The target was sigma-70 region 2 from Eubacteriales: MANDTIDLEELYRSYFPKIYNFFFYKLLHREDAEDLTAKTFLKIAEHLHTYHSEKAKAGTWAWRIAENTLIDFYRTQKRHLSTDDEQEALAQALSVSFDEQYEQIASPKRRALYAALRQLPERDRMLVCYKYLLGWSYHEIAEKLQINESTLASALQRAKEKLRKYLKDTQF

The starting design was a 78-residue minibinder: DDDDDDDDDEDERSEIEFKILIKFMIELLKRIERGDISFDELQEELREAEKKIGDNDALQRLLRILIRFLKRKFKRYQ

Folding the sequences together gives this model.
Amino acid sequence: MANDTIDLEELYRSYFPKIYNFFFYKLLHREDAEDLTAKTFLKIAEHLHTYHSEKAKAGTWAWRIAENTLIDFYRTQKRHLSTDDEQEALAQALSVSFDEQYEQIASPKRRALYAALRQLPERDRMLVCYKYLLGWSYHEIAEKLQINESTLASALQRAKEKLRKYLKDTQF
Amino acid sequence: DDDDDDDDDEDERSEIEFKILIKFMIELLKRIERGDISFDELQEELREAEKKIGDNDALQRLLRILIRFLKRKFKRYQ
């Protein structure tokens, strides 16, 4: 296709870990995060011919597909987290870096980080994720959340302090 | 000395293989959703895809994710 303005392999290399982290830190469930990441990427590939650079940058377009995939997942969601599910999610977070497709060996530090992130309220966890795992600017996050940047900076600082405290409490 | 020719060809072949892999996975997903494939047939198709990818590390990581996704999807549609 001569009219393709997106290199699909470059999109994969640039966004796959970020999209996975978005889903994982939203859901705290490895298999669901993998499934939504795969589904998002297959949707990107299937709809690549409909991309119009005049309407959105490729990254913005890819993130829209990821968000819509998450919305569809919630519409068909078949489970609620219970106390047992929360314990399973913690155990899975402690082992999530053992996933072969990332070729990373779980370290005690990474396992402790995942456990601490689980203890954050979802909003605080997503702030940390947007800023430090997805690499969004304060401006982008502030626009997404419809708050000013000083409010965001304060909220992010408080989330980081909670995370630091939980890192001390969750070492195994 | 004489290794520049291989680099250009590998880049184009990798791009073609990547698109072919993704199209193949989309077709497998459609067959799963329609009920047009058995588990044994799915396993065989996935083994063939693994053979075609060979030693490309990036494609192997993607393939492993897609294989797990398709197998889980198959289970859900049963």
């Amino acid at each position: 296709m001569a009219n393709d303005t997106i290199d699909l392999e470059e999109l994969y290399r640039s966004y796959f870990p970020k999209i996975y982290n978005f889903f994982f830190y939203k859901l705290l469930h490895r298999e669901d995060a993998e499934d939504l990441t795969a589904k998002t990427f297959l949707k990107i590939a299937e709809h690549l011919h409909t991309y119009h650079s005049e309407k959105a940058k490729a990254g913005t377009w890819a993130w829209r597909i990821a968000e819509n995939t998450l919305i569809d997942f919630y519409r068909t969601q078949k489970r609620h987290l219970s106390t047992d599910d929360e314990q399973e999610a913690l155990a899975q977070a402690l082992s999530v870096s053992f996933d072969e497709q990332y070729e990373q060996i779980a370290s005690p530090k990474r396992r402790a980080l995942y456990a601490a992130l689980r203890q954050l309220p979802e909003r605080d966890r997503m702030l940390v994720c947007y800023k430090y795992l997805l690499g969004w600017s304060y401006h982008e996050i502030a626009e997404k959340l419809q708050i000013n940047e000083s409010t965001l900076a304060s909220a992010l600082q408080r989330a980081k302090e909670k995370l630091r405290k939980y890192l001390k409490d969750t070492q195994f | 000395d004489d290794d520049d020719d291989d680099d250009d060809d590998e880049d184009e072949r990798s791009e073609i293989e990547f698109k072919i892999l993704i199209k193949f996975m989309i077709e497998l997903l459609k067959r799963i959703e329609r009920g047009d494939i058995s588990f044994d047939e799915l396993q065989e198709e996935l083994r063939e895809a693994e053979k075609k990818i060979g030693d490309n590390d990036a494609l192997q990581r993607l393939l492993r994710i897609l294989i797990r996704f398709l197998k889980r999807k198959f289970k859900r549609y049963q």

The binder's second and fourth helices lay against a mostly helical site. There the target offered a nonpolar surface formed by Leu8, Tyr12, Phe16, Ala38, Phe41 and Leu42, bordered by charged residues including Glu9, Glu31, Glu34, Asp35, Lys39 and Glu46. All structures were computer models, and effects on binding were predicted from them rather than measured.

## Design 1: Arg72Ser

Binder Arg72, in the fourth helix, formed salt bridges with target Glu34 and Asp35 and lay against Glu31. Changing it to serine was predicted to weaken binding greatly. No reliable bound pose emerged, probably because serine had neither the reach nor the charge to engage this acidic cluster.

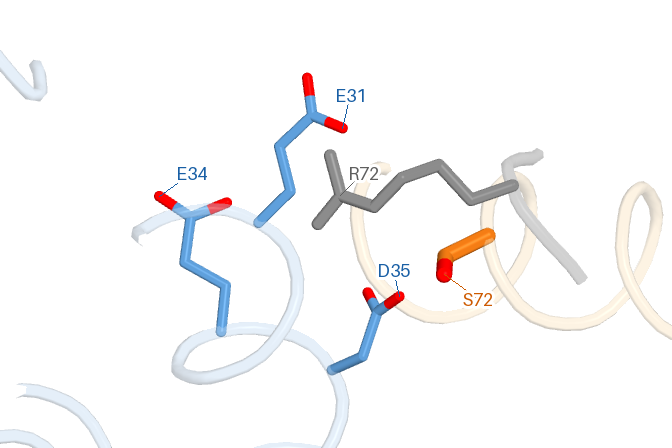
Arg72Ser overlaid on the earlier pose, with the old side chain gray, the new one orange, and target Glu31, Glu34 and Asp35 blue. These views use one predicted model apiece and draw its polar contacts as dashes; some don't hold up in repeat predictions, and the text doesn't count them.

## Design 2: Phe69Lys

One turn earlier, binder Phe69 rested across target Asp35, Ala38, Lys39 and Leu42. Lysine here was predicted to impair binding severely, and the binder could not be placed with confidence. The change likely removed a broad nonpolar contact while bringing positive charge near target Lys39.

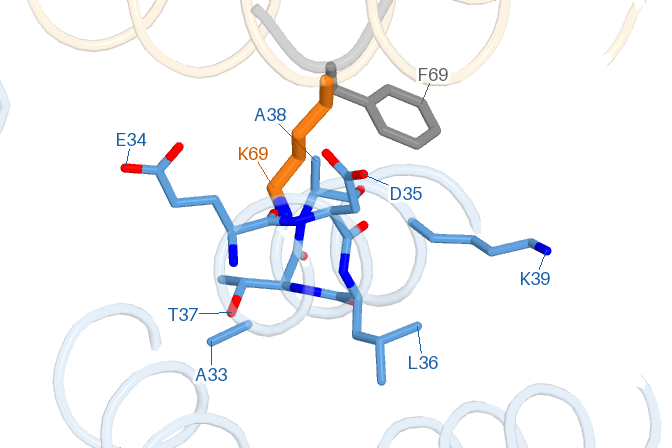
Phe69Lys overlaid on the earlier pose, beside target Asp35, Ala38 and Lys39.

## Design 3: Ser14Ala

Ser14, in the binder's second helix, only grazed target Glu9. With alanine in its place, predicted binding was essentially unchanged. Ala14 made no lasting target contact, and binder Leu62 lost touch with target Phe41. The serine hydroxyl apparently contributed little, and the starting sequence remained the working design.

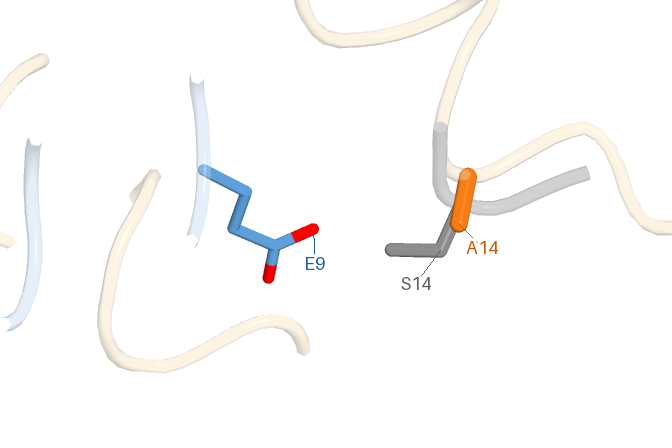
Ser14Ala near target Glu9.

## Design 4: Phe69Asp

Aspartate replaced the binder's Phe69 ring, which had covered target Ala38 and Leu42 and the flanks of Asp35 and Lys39. This was predicted to weaken binding sharply, and it yielded no dependable pose. A short carboxylate would cover little of that surface and might also be repelled by target Glu34 and Asp35.

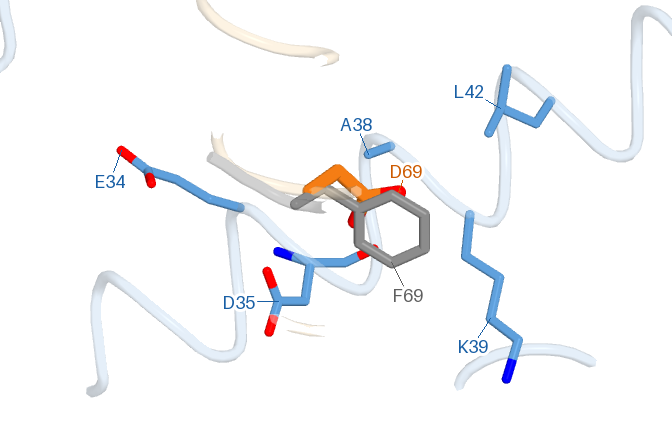
Phe69Asp overlaid on the earlier pose, with target Glu34, Asp35, Ala38, Lys39 and Leu42.

## Design 5: Arg64Thr

Binder Arg64, in the fourth helix, had no persistent partner on the target. Threonine was predicted to leave binding much as it was. It found no partner either, and although the salt bridge from binder Arg76 to target Asp35 disappeared, that seemed to matter little. The change was not kept.

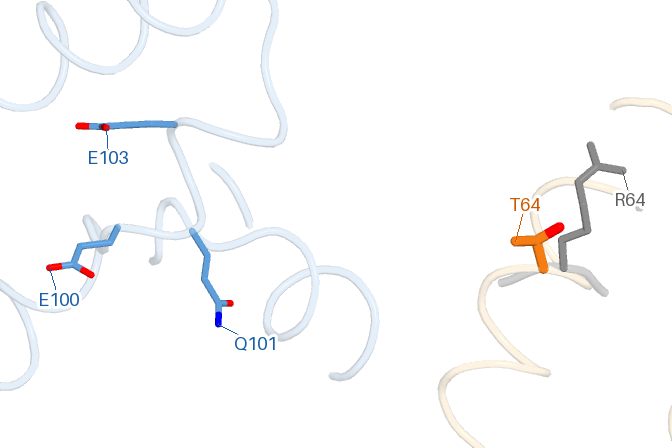
Arg64Thr with target Glu100, Gln101 and Glu103.

## Design 6: Phe18Lys

In the second helix, binder Phe18 nestled against target Leu8, Glu9 and Tyr12. Its change to lysine was predicted to impair binding heavily. The modelling settled on no convincing pose, suggesting that a possible charge pair with Glu9 could not replace the ring's fit against leucine and tyrosine.

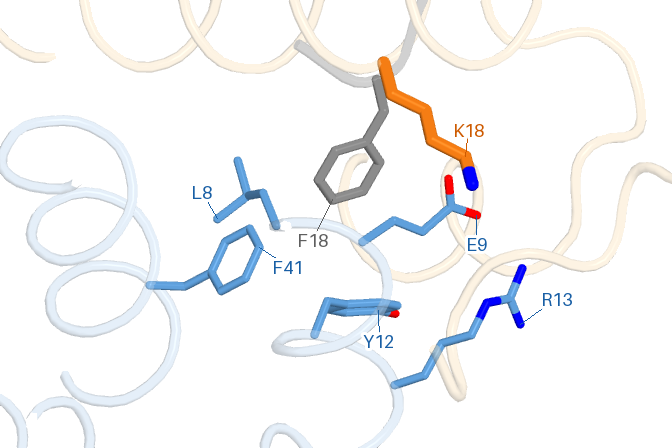
Phe18Lys overlaid on the earlier pose, among target Leu8, Glu9, Tyr12, Arg13 and Phe41.

## Design 7: Leu29Lys

Further along that helix, binder Leu29 just brushed target Leu42. Lysine at this position was predicted to strengthen binding greatly. Lys29 lay against Leu42 and formed a salt bridge with target Glu46. It plausibly suited this border between nonpolar and acidic surface because it carries a positive charge at the end of a hydrocarbon chain. This became the working design.

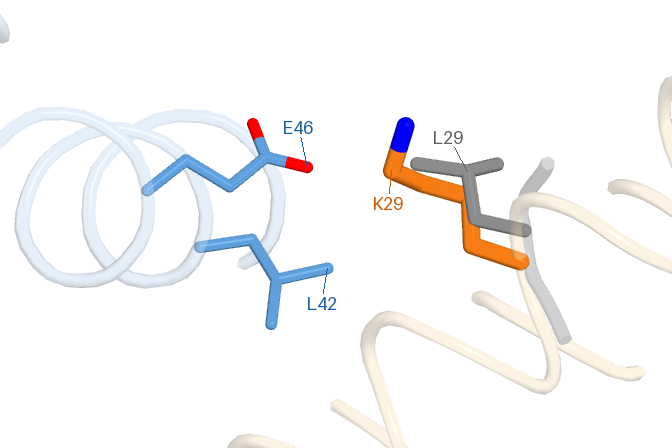
Leu29Lys beside target Leu42 and Glu46.

## Design 8: Leu66Gln

Binder Leu66, in the fourth helix, sat against target Ala38 and Leu42. A change to glutamine was predicted to weaken binding drastically. No trustworthy pose was found. Glutamine is similar in size, so the likely cost was burying a polar amide against side chains that cannot hydrogen-bond to it.

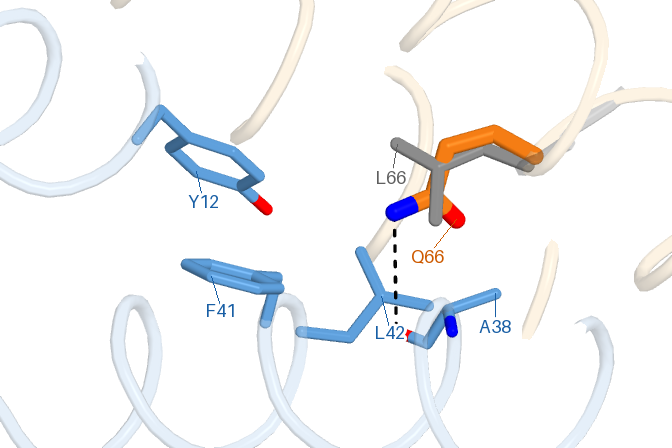
Leu66Gln with target Tyr12, Ala38, Phe41 and Leu42.

## Design 9: Leu62Ala

Leu62, also in the binder's fourth helix, contacted the target's aromatic Tyr12, Phe16 and Phe41. Trimming it to alanine was predicted to improve binding. Ala62 touched only Phe16, and binder Ile26 gained contact with target Leu42. Meanwhile, binder Arg61 left target Phe16, and the salt bridge from binder Lys29 to target Glu46 was lost.

A smaller side chain may have let the helices settle more comfortably, though the contacts alone did not explain the gain. The working design now carried Leu29Lys and Leu62Ala.

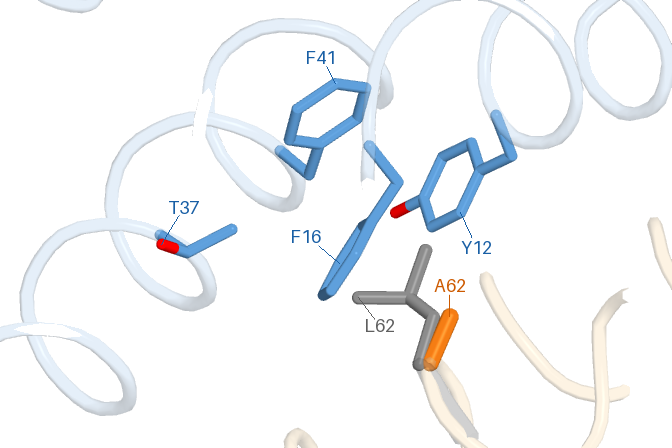
Leu62Ala with target Tyr12, Phe16, Thr37 and Phe41.

## Design 10: Phe69Thr

Binder Phe69, still spanning target Asp35, Ala38, Lys39 and Leu42, was changed to threonine. The change was predicted to impair binding. Thr69 touched target Glu34 and Ala38 but no longer reached Lys39 or Leu42. Being uncharged may have made it less disruptive than lysine or aspartate, but it seemed too small to stand in for the ring.

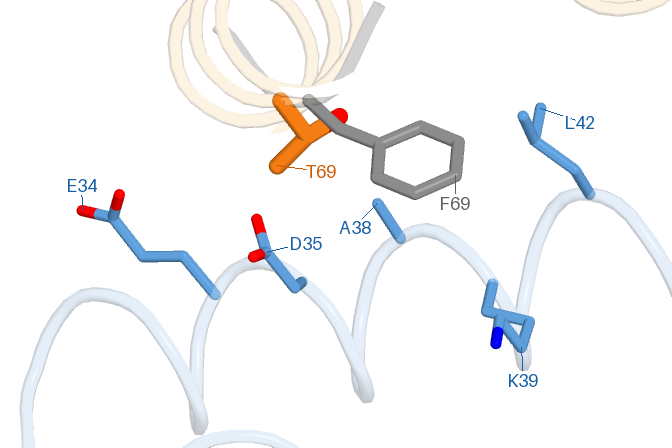
Phe69Thr with target Glu34, Asp35, Ala38, Lys39 and Leu42.

## Design 11: Ala58Glu

Ala58, in the loop before the binder's fourth helix, made glancing contact with target Arg13. Glutamate was predicted to make no real difference to binding. Despite their opposite charges, Glu58 only skimmed Arg13 and formed no salt bridge, perhaps because both could stay solvated. Alanine was retained.

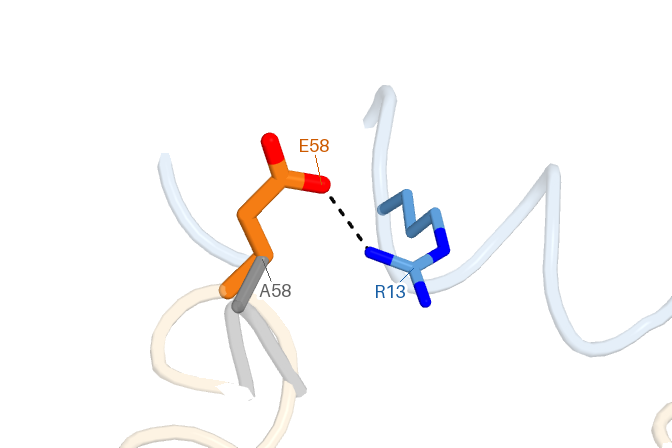
Ala58Glu near target Arg13.

## Design 12: Phe69Arg

Arginine was placed where binder Phe69 lay over target Asp35, Ala38, Lys39 and Leu42. It was predicted to weaken binding substantially. Arg69 formed a salt bridge with Asp35 and touched Ala38, but lost Leu42 and brought its charge close to Lys39. The pose shifted, separating binder Ile26 from target Leu42 and breaking the bridge from binder Arg72 to target Glu34. A new ion pair apparently could not repay the loss of nonpolar packing.

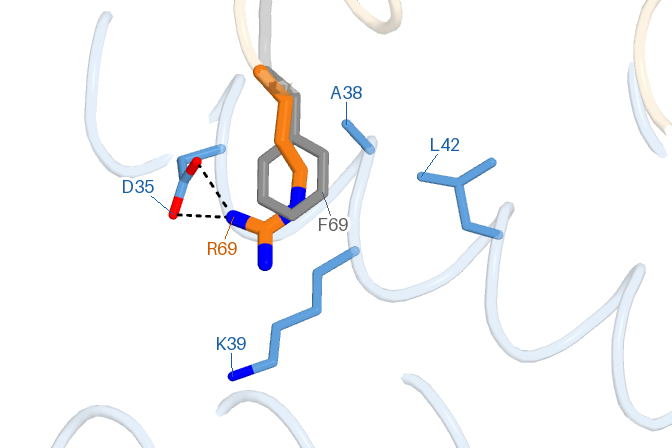
Phe69Arg with target Asp35, Ala38, Lys39 and Leu42.

## Design 13: Ala58Ser

The binder's loop residue Ala58, at the fringe of target Arg13, was changed to serine. Predicted binding held about steady. Ser58 did hydrogen-bond to Arg13, but such a bond may offer little over one to water, and the change was not carried forward.

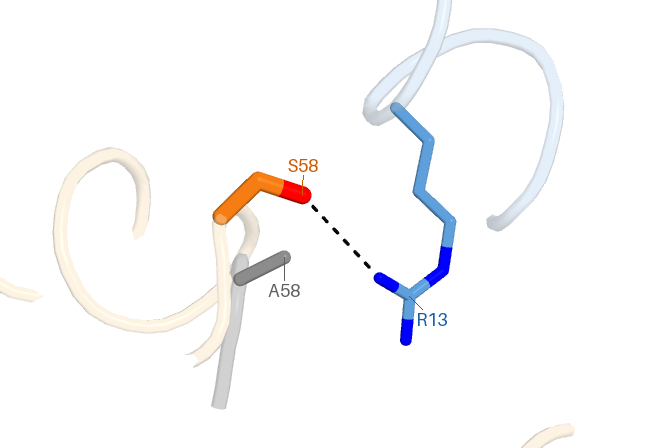
Ala58Ser beside target Arg13.

## Design 14: Leu59His

Leu59, early in the binder's fourth helix, leaned against target Glu9 and Arg13. Histidine there was predicted to impair binding markedly. His59 hydrogen-bonded to Glu9, but the surrounding contacts rearranged. Binder Phe18 and Ile22 gained target Phe41 and binder Glu15 met target Glu9, while Ile22 lost target Tyr12 and binder Ala62 lost target Phe16. The polar ring probably fitted poorly where leucine had rested on the hydrocarbon parts of charged side chains.

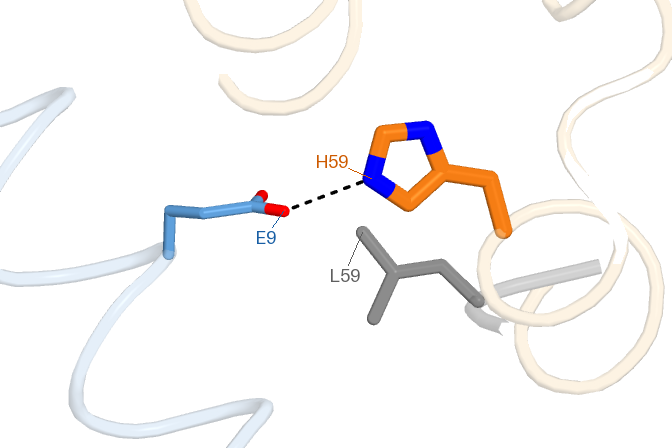
Leu59His near target Glu9, with the old binder overlaid on the new pose.

## Design 15: Glu15His

Binder Glu15, in the second helix, sat near the like-charged target Asp7. A change to histidine was predicted to have little effect on binding. His15 hydrogen-bonded to Asp7 and lay against both it and target Glu9. The contacts looked more favorable but brought no clear gain, possibly because water screened this edge of the site. Glu15 stayed.

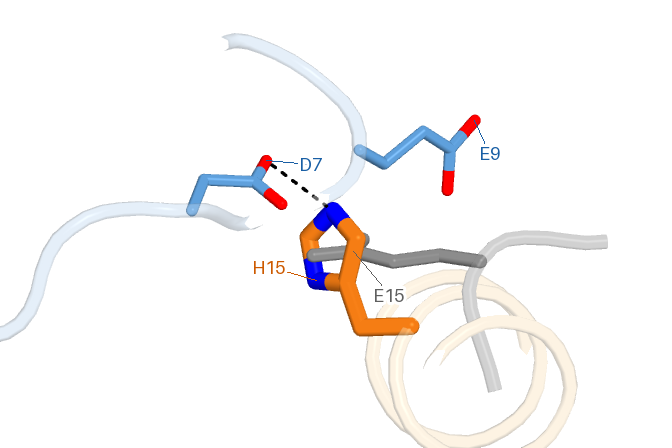
Glu15His with target Asp7 and Glu9.

## Design 16: Lys29Phe

In the working design, binder Lys29 now touched target Leu42 only lightly. Replacing it with phenylalanine was predicted to weaken binding. Phe29 made fuller contact with Leu42, while binder Lys73 came near the like-charged target Lys39. Lysine had now outperformed both leucine and phenylalanine, suggesting that polarity or positive charge near target Glu46 mattered more than nonpolar contact, even without a persistent salt bridge.

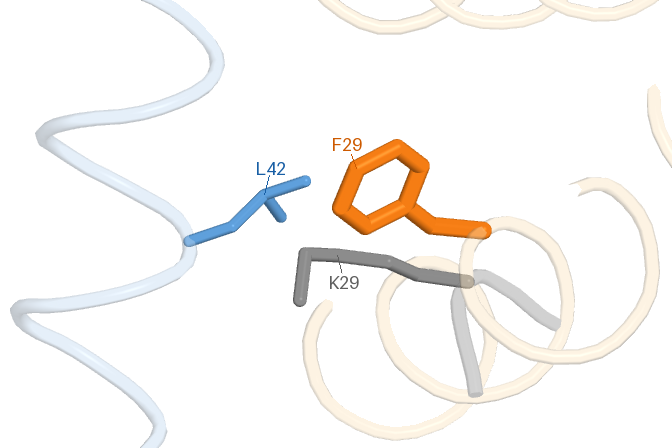
Lys29Phe beside target Leu42.

## The best design and what the target favors

The best design carried Leu29Lys and Leu62Ala. Its interface was modelled with confidence, and it was predicted to bind far more strongly than the starting design.

Its sequence was: DDDDDDDDDEDERSEIEFKILIKFMIELKKRIERGDISFDELQEELREAEKKIGDNDALQRALRILIRFLKRKFKRYQ

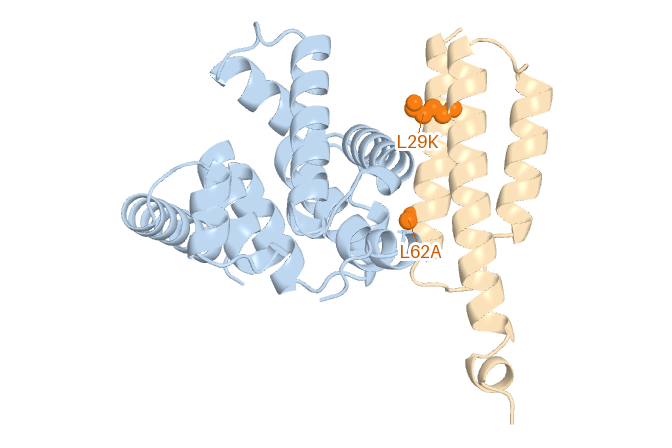
The final complex, with the target pale blue, the binder pale orange and the changed side chains as orange spheres.

The predictions favored a nonpolar core on the binder: Phe18 against target Leu8 and Tyr12, Leu59 against target Glu9 and Arg13, Leu66 against target Ala38 and Leu42, and Phe69 across target Ala38, Lys39 and Leu42. Binder Ile22, Ile26 and Ile65 extended this surface but were not tested. At binder position 62, facing target Phe16, the smaller alanine was preferred to leucine.

Around that core, the predictions favored long, positive side chains near acidic target residues, with binder Arg72 engaging Glu34 and Asp35 and binder Lys29 near Glu46. The changes tried at binder positions 14, 15, 58 and 64 made little difference, even when they added a hydrogen bond. The changes to avoid, by these predictions, were shortening Arg72 to serine, making position 29 nonpolar, and putting polar or charged side chains at 18, 59, 66 or 69, even where they gained a hydrogen bond or salt bridge.